Fitting a helical minibinder to a bacterial integrase

The target is an integrase from Gammaproteobacteria, possibly just one domain of it, and the site poses a problem of mixed chemistry. Its helices display aromatic and aliphatic side chains, while a neighbouring loop combines acidic and basic residues with proline and glycine. A binder has to cover the oily parts without stranding charged groups away from water or a partner.

Target sequence: MEQWVRERVDTYLRHGGKTSRRAMVKRLIAILLDIRQYEPGVRQPPQIGRAHIHRYWARQSQLADRTRQDHWYALCLLWALLERPGEPPKPPLV

Starting binder, 78 residues: DEESESEQKKEVKEFMVYKAEKLLRRALKDVKSGEDDKRKRIEKIYKKFKQYFKRQGMDDETEEFEKAYKKAIKKLSQ

Modelled complex:
Amino acid sequence: MEQWVRERVDTYLRHGGKTSRRAMVKRLIAILLDIRQYEPGVRQPPQIGRAHIHRYWARQSQLADRTRQDHWYALCLLWALLERPGEPPKPPLV
Amino acid sequence: DEESESEQKKEVKEFMVYKAEKLLRRALKDVKSGEDDKRKRIEKIYKKFKQYFKRQGMDDETEEFEKAYKKAIKKLSQ
């Protein structure tokens, strides 16, 4: 998980606010490790689909809305790294 | 803080443009594919990402991506 991400984020990390981008990358890695832990069929990020993200949001129902939005931005970075036009599933609102 | 969060979303969108253009170049350079297969893949990449950029209101980026597509098609014919 971490190695896959770090091999692909070099250009993303070179521009803009490096502290906030490093935090974004760390957040994405943490999300990917959670998905790998709870999804036996997920070994590498390309195997992650929309259903895995929906179940991730169900596991994170205790997070505040602002925190879930930050996690969603990290998942948008994942979609870009996976070269998928579009956006990952948004967190459910309370 | 709110400016920082808006900037993060903007930066991810710009990174998506970079990845889409890289996909066009990668499809063009694939030595294992014939010209017809390369053209079909380049057109598929262009249609899907252009649709996404338009829905996001990314007009300048859509024009940039169109230029990259036209360059790829021109090079494919040479």
């Amino acid at each position: 998980m971490e190695q896959w991400v770090r091999e692909r984020v070099d250009t993303y990390l070179r521009h803009g606010g490096k502290t906030s981008r490093r935090a974004m990358v760390k957040r994405l890695i943490a999300i990917l490790l959670d998905i790998r832990q709870y999804e036996p069929g997920v070994r590498q990020p390309p195997q992650i689909g929309r259903a895995h993200i929906h179940r991730y949001w169900a596991r994170q129902s205790q997070l505040a809305d602002r925190t879930r939005q930050d996690h969603w931005y990290a998942l948008c970075l994942l979609w870009a790294l996976l070269e998928r036009p579009g956006e990952p599933p948004k967190p459910p609102l309370v | 803080d709110e400016e920082s969060e808006s900037e993060q979303k903007k930066e991810v969108k710009e990174f998506m443009v970079y990845k889409a253009e890289k996909l066009l170049r990668r499809a063009l350079k694939d030595v294992k594919s014939g010209e017809d297969d390369k053209r079909k893949r380049i057109e598929k990449i262009y249609k899907k990402f252009k649709q996404y950029f338009k829905r996001q209101g990314m007009d300048d980026e859509t024009e940039e991506f169109e230029k990259a597509y036209k360059k790829a098609i021109k090079k494919l014919s040479q």

All structures and effects described here come from computation, and none from experiment. Each mutant is built on the current lead, initially the starting binder, and compared with it. Substitutions are always in the binder, and target residues are marked as such.

The first mutant has arginine in place of both Glu2 and Glu5, and phenylalanine in place of Lys19. Glu2 has no lasting contact, Glu5 forms a salt bridge with target Arg66 close to Asp70, and Lys19 pairs with target Glu83. Computed binding goes down. The model cannot place this mutant reliably, but giving up two salt bridges is a plausible cause.

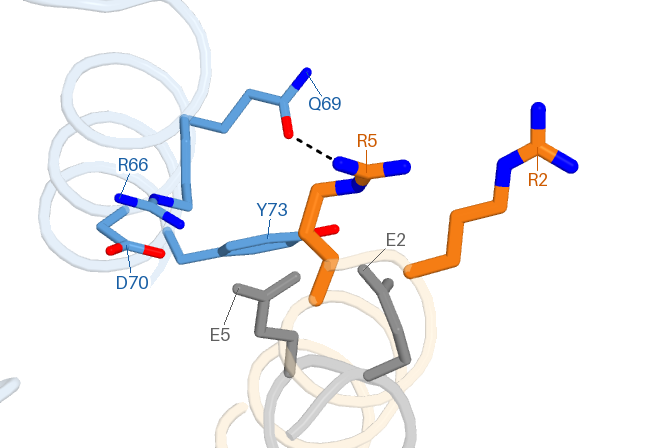
Arginine at positions 2 and 5 with target Arg66, Asp70 and Tyr73; close-ups show old side chains in gray, new ones in orange and target residues in blue. Throughout, dashed lines are the polar contacts of just the one model drawn; a bond that most other predictions lack is treated as absent in the text.

Next come lysine in place of Glu5, glutamine in place of Lys9 and histidine in place of Phe15. Glu5 pairs with target Arg66, Lys9 lies against target Tyr73, and Phe15 nestles among target Tyr12, Leu77, Ala80 and Leu81. This mutant is far less likely to bind, by the model, and has no dependable pose. Polar histidine may suit that hydrophobic patch poorly, though the other changes could share the blame.

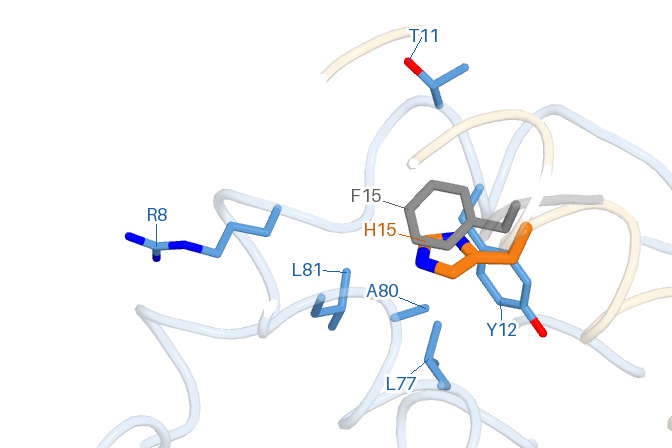
Histidine in place of Phe15, with target Tyr12, Leu77, Ala80 and Leu81.

Another mutant carries alanine in place of Met16, proline in place of Tyr18 and histidine in place of Tyr52. The original residues touch target Ala80 and Arg84, target Thr11, and the target loop from Pro85 to Glu87, respectively. Together the substitutions are predicted to impair binding severely. No clear binding mode emerges. Alanine offers less packing surface, and proline, lacking a backbone NH, may disrupt the middle of the first helix.

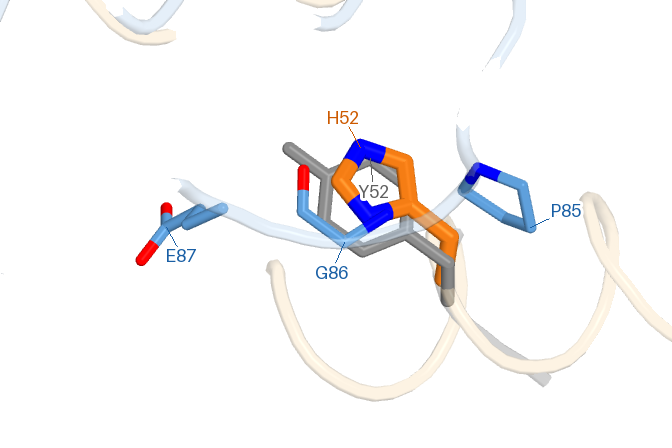
Histidine in place of Tyr52, laid onto the lead's pose, with target Pro85, Gly86 and Glu87.

Serine in place of Glu5 is combined with glycine in place of Glu11 and alanine in place of Leu23. The glutamates pair with target Arg66 and Arg21, respectively, and the leucine rests on target Glu83. Computed binding drops sharply, leaving the complex poorly defined. Neither salt bridge can survive these changes, and glycine also tends to loosen a helix.

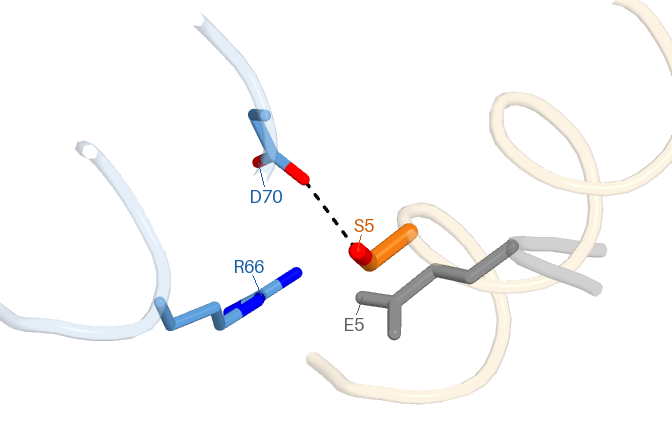
Serine in place of Glu5, with target Arg66 and Asp70.

The following mutant has tyrosine in place of Asp1, asparagine in place of Gln8 and methionine in place of Phe15. Asp1 only grazes target Arg66, Gln8 touches target Met24, and Phe15 occupies the patch around target Leu77. By the model, binding becomes much less likely. With no trustworthy pose, the reason is uncertain. Methionine is hydrophobic but may not fill the space as a flat ring does.

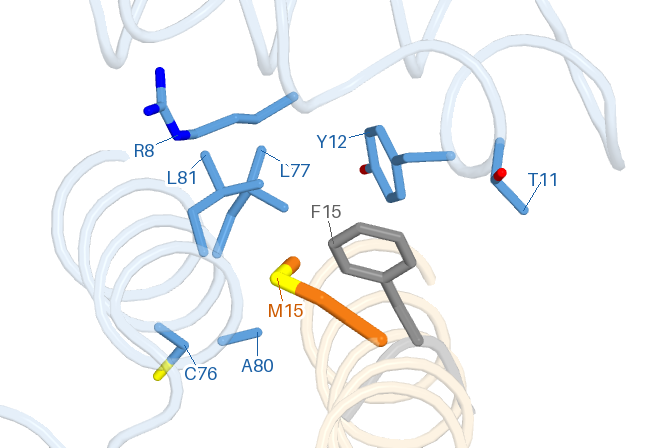
Methionine in place of Phe15, laid onto the lead's pose, with target Tyr12, Leu77, Ala80 and Leu81.

Leucine in place of Lys9, which lies against target Tyr73, is tried alone. Computed binding goes up, and this mutant becomes the current lead. Leu9 keeps the contact, while Gln8 now also reaches target Tyr73 and Met16 reaches target Trp79. Leucine probably covers the aromatic ring without bringing a charge along, and it favors helix formation. Here the gain can be assigned to one substitution.

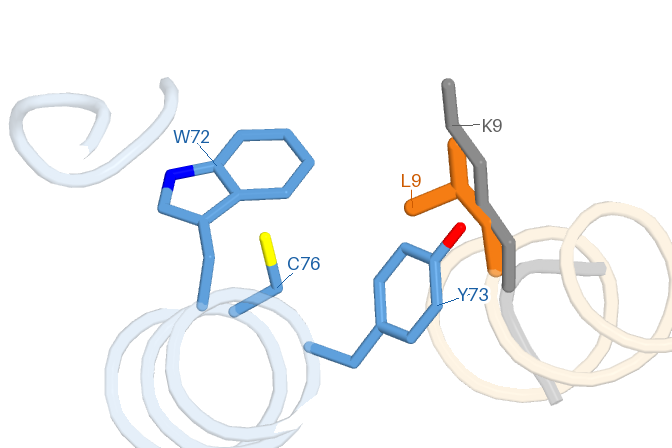
Leucine in place of Lys9, with target Trp72, Tyr73 and Cys76.

On this background come tryptophan in place of Glu11, histidine in place of Leu23 and leucine in place of Tyr52. In the current lead, Glu11 pairs with target Lys18 and Arg21, Leu23 touches target Glu83, and Tyr52 covers target Pro85 and Gly86. The predicted result is a large loss of binding. Trp11 packs against target Tyr12 and Arg21, His23 hydrogen-bonds to target Glu83, and Leu52 touches target Glu83 and Pro85. Binder Glu14 and Lys48 gain salt bridges, but those of Glu11 and Arg26 vanish, as do Met16's contact with target Trp79 and Phe49's with target Pro85. The new contacts apparently fail to make up for the old ones.

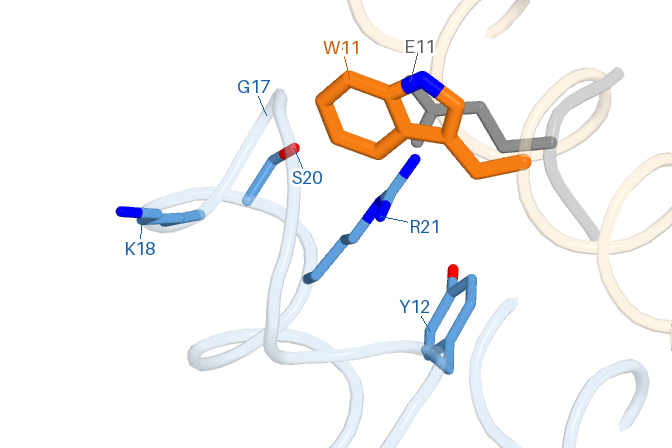
Tryptophan in place of Glu11, with target Tyr12, Lys18 and Arg21.

Asparagine in place of Asp1, serine in place of Val12 and phenylalanine in place of Leu23 make up the next mutant. Asp1 now pairs with target Arg66, Val12 sits on target Cys76 and Leu77, and Leu23 meets target Glu83. Computed binding falls steeply, and the binder's position is unresolved. A small hydroxyl-bearing side chain at position 12 may leave a hydrophobic surface poorly covered.

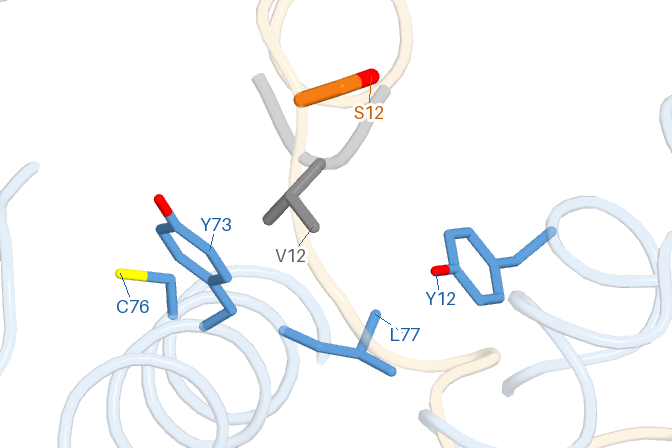
Serine in place of Val12, laid onto the lead's pose, with target Tyr12, Tyr73, Cys76 and Leu77.

Then come valine in place of Leu9, glutamine in place of Glu11 and asparagine in place of Leu23. The outgoing residues contact target Tyr73, target Lys18 and Arg21, and target Glu83, respectively. The model rates this mutant much less likely to bind and offers no firm pose. The changes look modest, but valine is shorter and less suited to a helix than leucine, and glutamine cannot form a salt bridge.

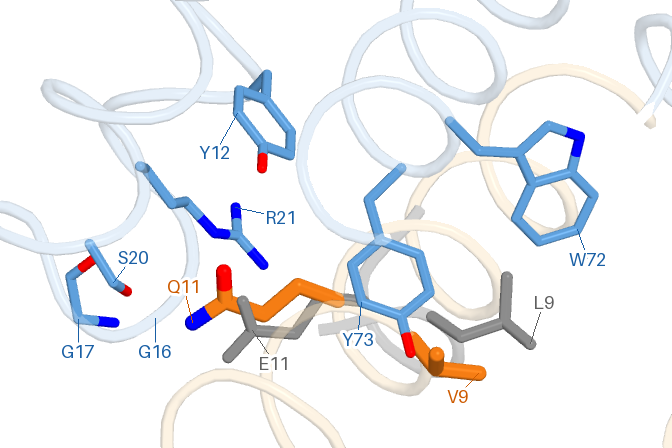
Glutamine in place of Glu11 and valine in place of Leu9, with target Arg21, Trp72 and Tyr73.

A further mutant has isoleucine in place of Glu5, alanine in place of Arg26 and tryptophan in place of Tyr52. Glu5 now leans on target Tyr73, Arg26 pairs with target Glu83, and Tyr52 covers target Pro85 and Gly86. The set is predicted to impair binding greatly. The docking is too uncertain to read, though a lost charge pair and a bulkier ring against the loop are both candidate causes.

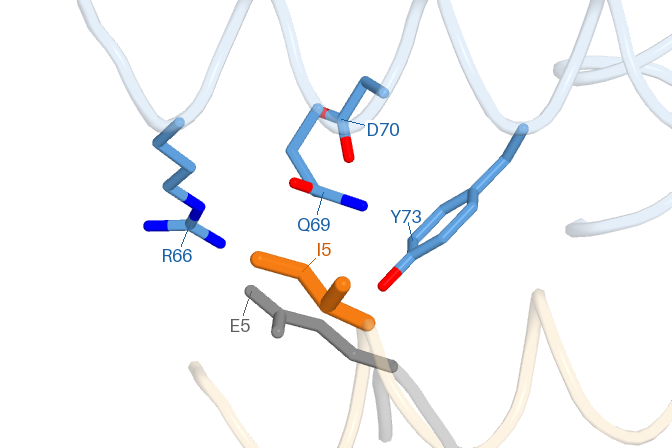
Isoleucine in place of Glu5, with target Arg66, Asp70 and Tyr73.

Tyrosine in place of Glu5 arrives with aspartate in place of Gln8 and glutamine in place of Phe49. Glu5 touches target Tyr73, Gln8 touches target Met24 and Tyr73, and Phe49 lies on target Glu83 and Pro85. Computed binding goes far down, with no convincing arrangement of the chains. Positions 8 and 49 both become more polar where they face nonpolar groups, which may be costly.

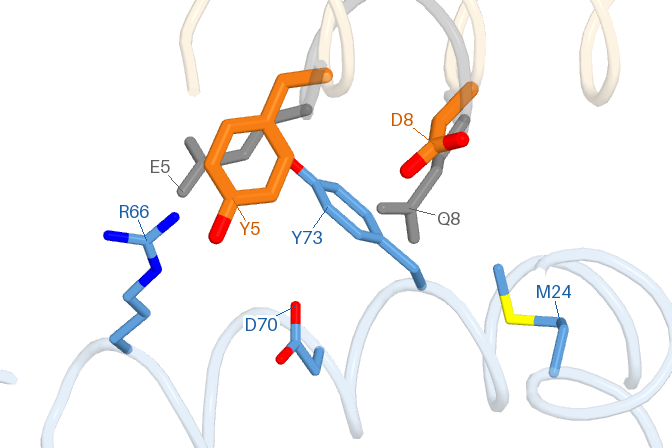
Tyrosine in place of Glu5 and aspartate in place of Gln8, laid onto the lead's pose, with target Met24, Arg66 and Tyr73.

The next set is asparagine in place of Gln8, tyrosine in place of Phe15 and tryptophan in place of Tyr18. Gln8 contacts target Met24 and Tyr73, Phe15 fills the patch around target Leu77, and Tyr18 hydrogen-bonds to target Thr11. Binding is far less likely, by the model, and the pose is unreliable. Even one added hydroxyl might be hard to bury at position 15, but that substitution is not tested alone.

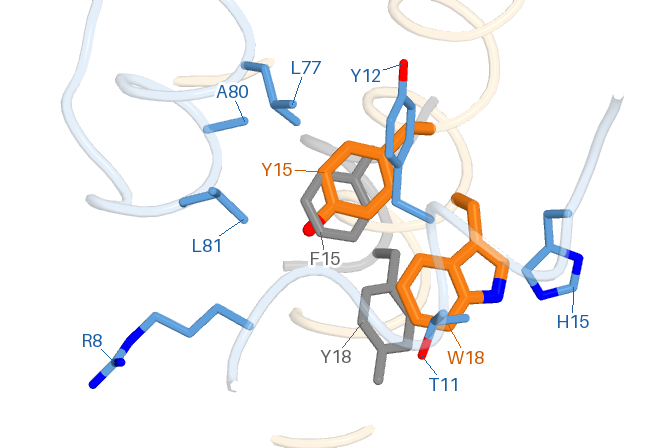
Tyrosine in place of Phe15 and tryptophan in place of Tyr18, with target Thr11, Tyr12, Leu77 and Leu81.

Glutamine in place of Lys19 is paired with lysine in place of Gln56. Lys19 forms a salt bridge with target Glu83, while Gln56 just brushes target Glu87. The pair is predicted to improve binding, and both carry forward into the current lead. Gln19 hydrogen-bonds to the backbone of target Ala80, Lys56 forms a salt bridge with target Glu87, and Tyr52 now packs against and hydrogen-bonds to that glutamate. Spreading positive charge across both target acids may help, since Arg26 already serves Glu83.

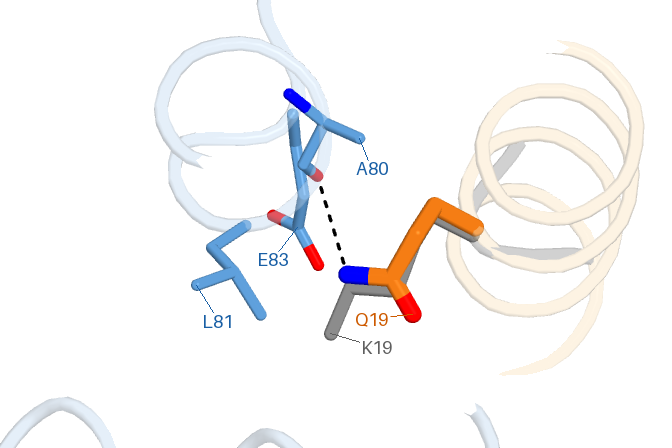
Glutamine in place of Lys19, with target Ala80, Leu81 and Glu83.

Arginine in place of Lys13, alanine in place of Leu23 and phenylalanine in place of Tyr52 follow. Lys13 hardly reaches target Glu87, Leu23 rests on target Glu83, and Tyr52 spans target Pro85 to Glu87, with a hydrogen bond to the latter. Computed binding rises, so all three join the current lead. Arg13 forms a salt bridge with target Glu87, Ala23 nearly lets go of target Glu83, and Phe52 stays against the loop without the hydrogen bond. Gln19, Lys48 and Phe49 gain packing, while Met16 loses target Arg84. Arginine's reach and a closer fit to the loop may both contribute. Ala23 also appeared in an earlier, poorly rated mutant, which shows why a group's outcome cannot be assigned to each member.

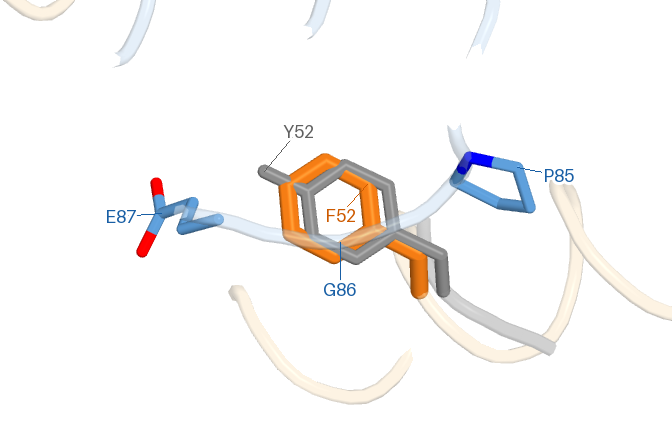
Phenylalanine in place of Tyr52, with target Pro85, Gly86 and Glu87.

Another mutant brings lysine in place of Asp1, tyrosine in place of Glu5 and isoleucine in place of Arg26. Asp1 has no persistent partner here, Glu5 touches target Tyr73 and makes a backbone hydrogen bond with it, and Arg26 pairs with target Glu83. Predicted binding suffers badly, and the model settles on no pose. Removing the partner of target Glu83 is again one possible reason.

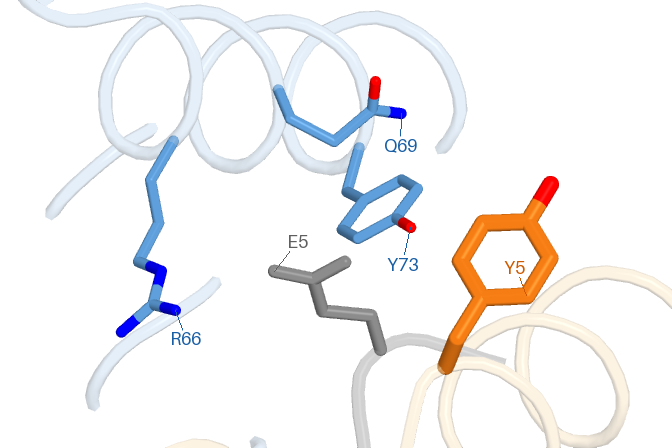
Tyrosine in place of Glu5, laid onto the lead's pose, with target Arg66, Gln69 and Tyr73.

Next are arginine in place of Glu11, asparagine in place of Arg13 and valine in place of Arg26. The old residues form salt bridges with target Arg21, Glu87 and Glu83, respectively. This mutant is less likely to bind, by the model. Arg11 sits near the like charge of target Arg21, and Asn13 and Val26 find no regular partner. Leu9 and Phe15 gain some packing while Gln19 and Phe49 lose some. Poorer charge matching is the likely explanation.

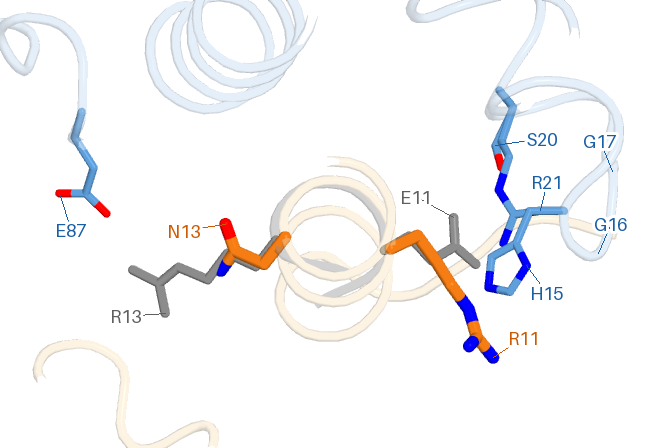
Arginine in place of Glu11 and asparagine in place of Arg13, with target Arg21 and Glu87.

Leucine in place of Ser33 and lysine in place of Glu35 alter two positions with no sustained target contact. Computed binding is essentially unchanged, and the current lead stays. The new side chains do not engage the target either, probably because they lie too far away.

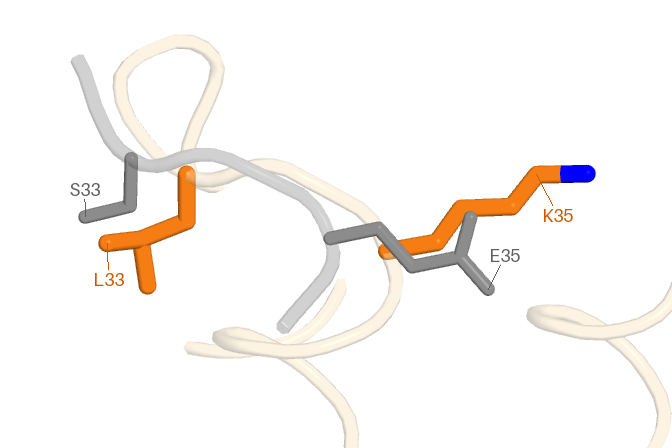
Leucine in place of Ser33 and lysine in place of Glu35, with no target residue near enough to draw.

Proline in place of Gln8 comes with isoleucine in place of Val12 and arginine in place of Lys48. Gln8 touches target Tyr73, Val12 sits on target Cys76 and Leu77, and Lys48 lies on target Pro85. The combination is predicted to improve binding and is carried forward. Ile12 keeps valine's contacts and adds target Tyr12 and Tyr73, while Pro8 and Arg48 keep their predecessors' partners. Ser6 gains a hydrogen bond to target Tyr73 as Glu5 loses its packing there. Isoleucine's extra carbon plausibly fills spare room, and proline is more easily accommodated near the start of a helix than in its middle.

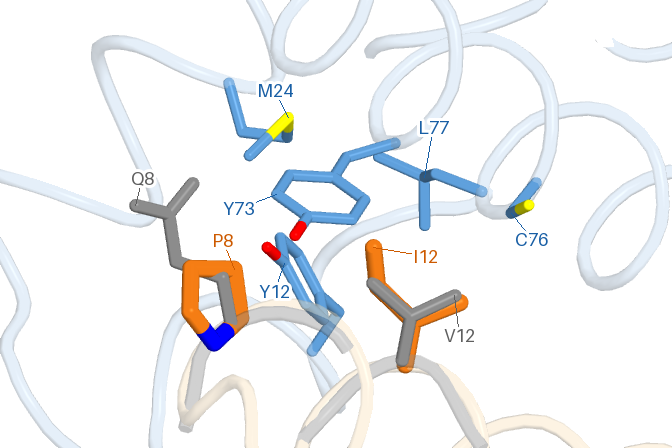
Isoleucine in place of Val12 and proline in place of Gln8, with target Tyr12, Tyr73, Cys76 and Leu77.

This mutant is the best overall, with a confidently modelled interface and much better predicted binding than the starting binder. It retains Pro8, Leu9, Ile12, Arg13, Gln19, Ala23, Arg48, Phe52 and Lys56.

Final binder: DEESESEPLKEIREFMVYQAEKALRRALKDVKSGEDDKRKRIEKIYKRFKQFFKRKGMDDETEEFEKAYKKAIKKLSQ

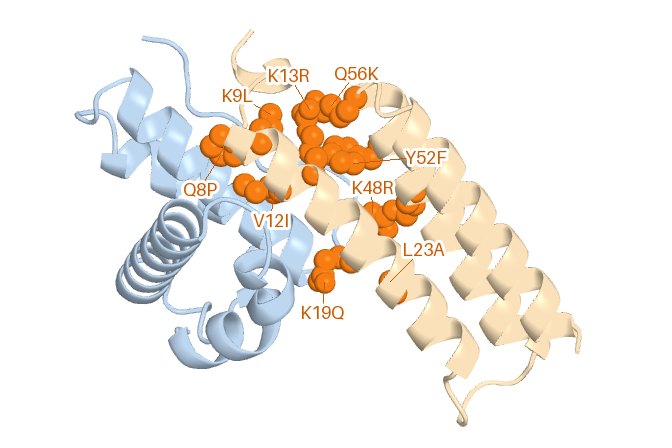
The final complex, with the target in pale blue, the binder in pale orange and side chains that differ from the start as orange spheres.

For this target, the predictions favor a hydrophobic stripe along the binder's first helix. Leu9 covers target Trp72 and Tyr73, Ile12 reaches target Tyr12, Tyr73, Cys76 and Leu77, Phe15 fills the patch around target Leu77 and Leu81, and Met16 covers target Trp79 and Ala80. On the second helix, they favor the aromatic rings of Phe49 and Phe52 against the target's Glu83 to Glu87 loop. Around this core they favor matched polar groups: an acid at position 11 for target Arg21, glutamine at 19 for the backbone of target Ala80, arginine at 26 for target Glu83, and bases at 13 and 56 for target Glu87.

The predictions argue against polar or smaller residues in the hydrophobic stripe, proline in mid-helix, and removing the charges at positions 11 and 26. Every mutant that replaces Glu5 or Phe15 also fares worse. Only Leu9 is tested in isolation, so the other preferences are inferences from grouped substitutions.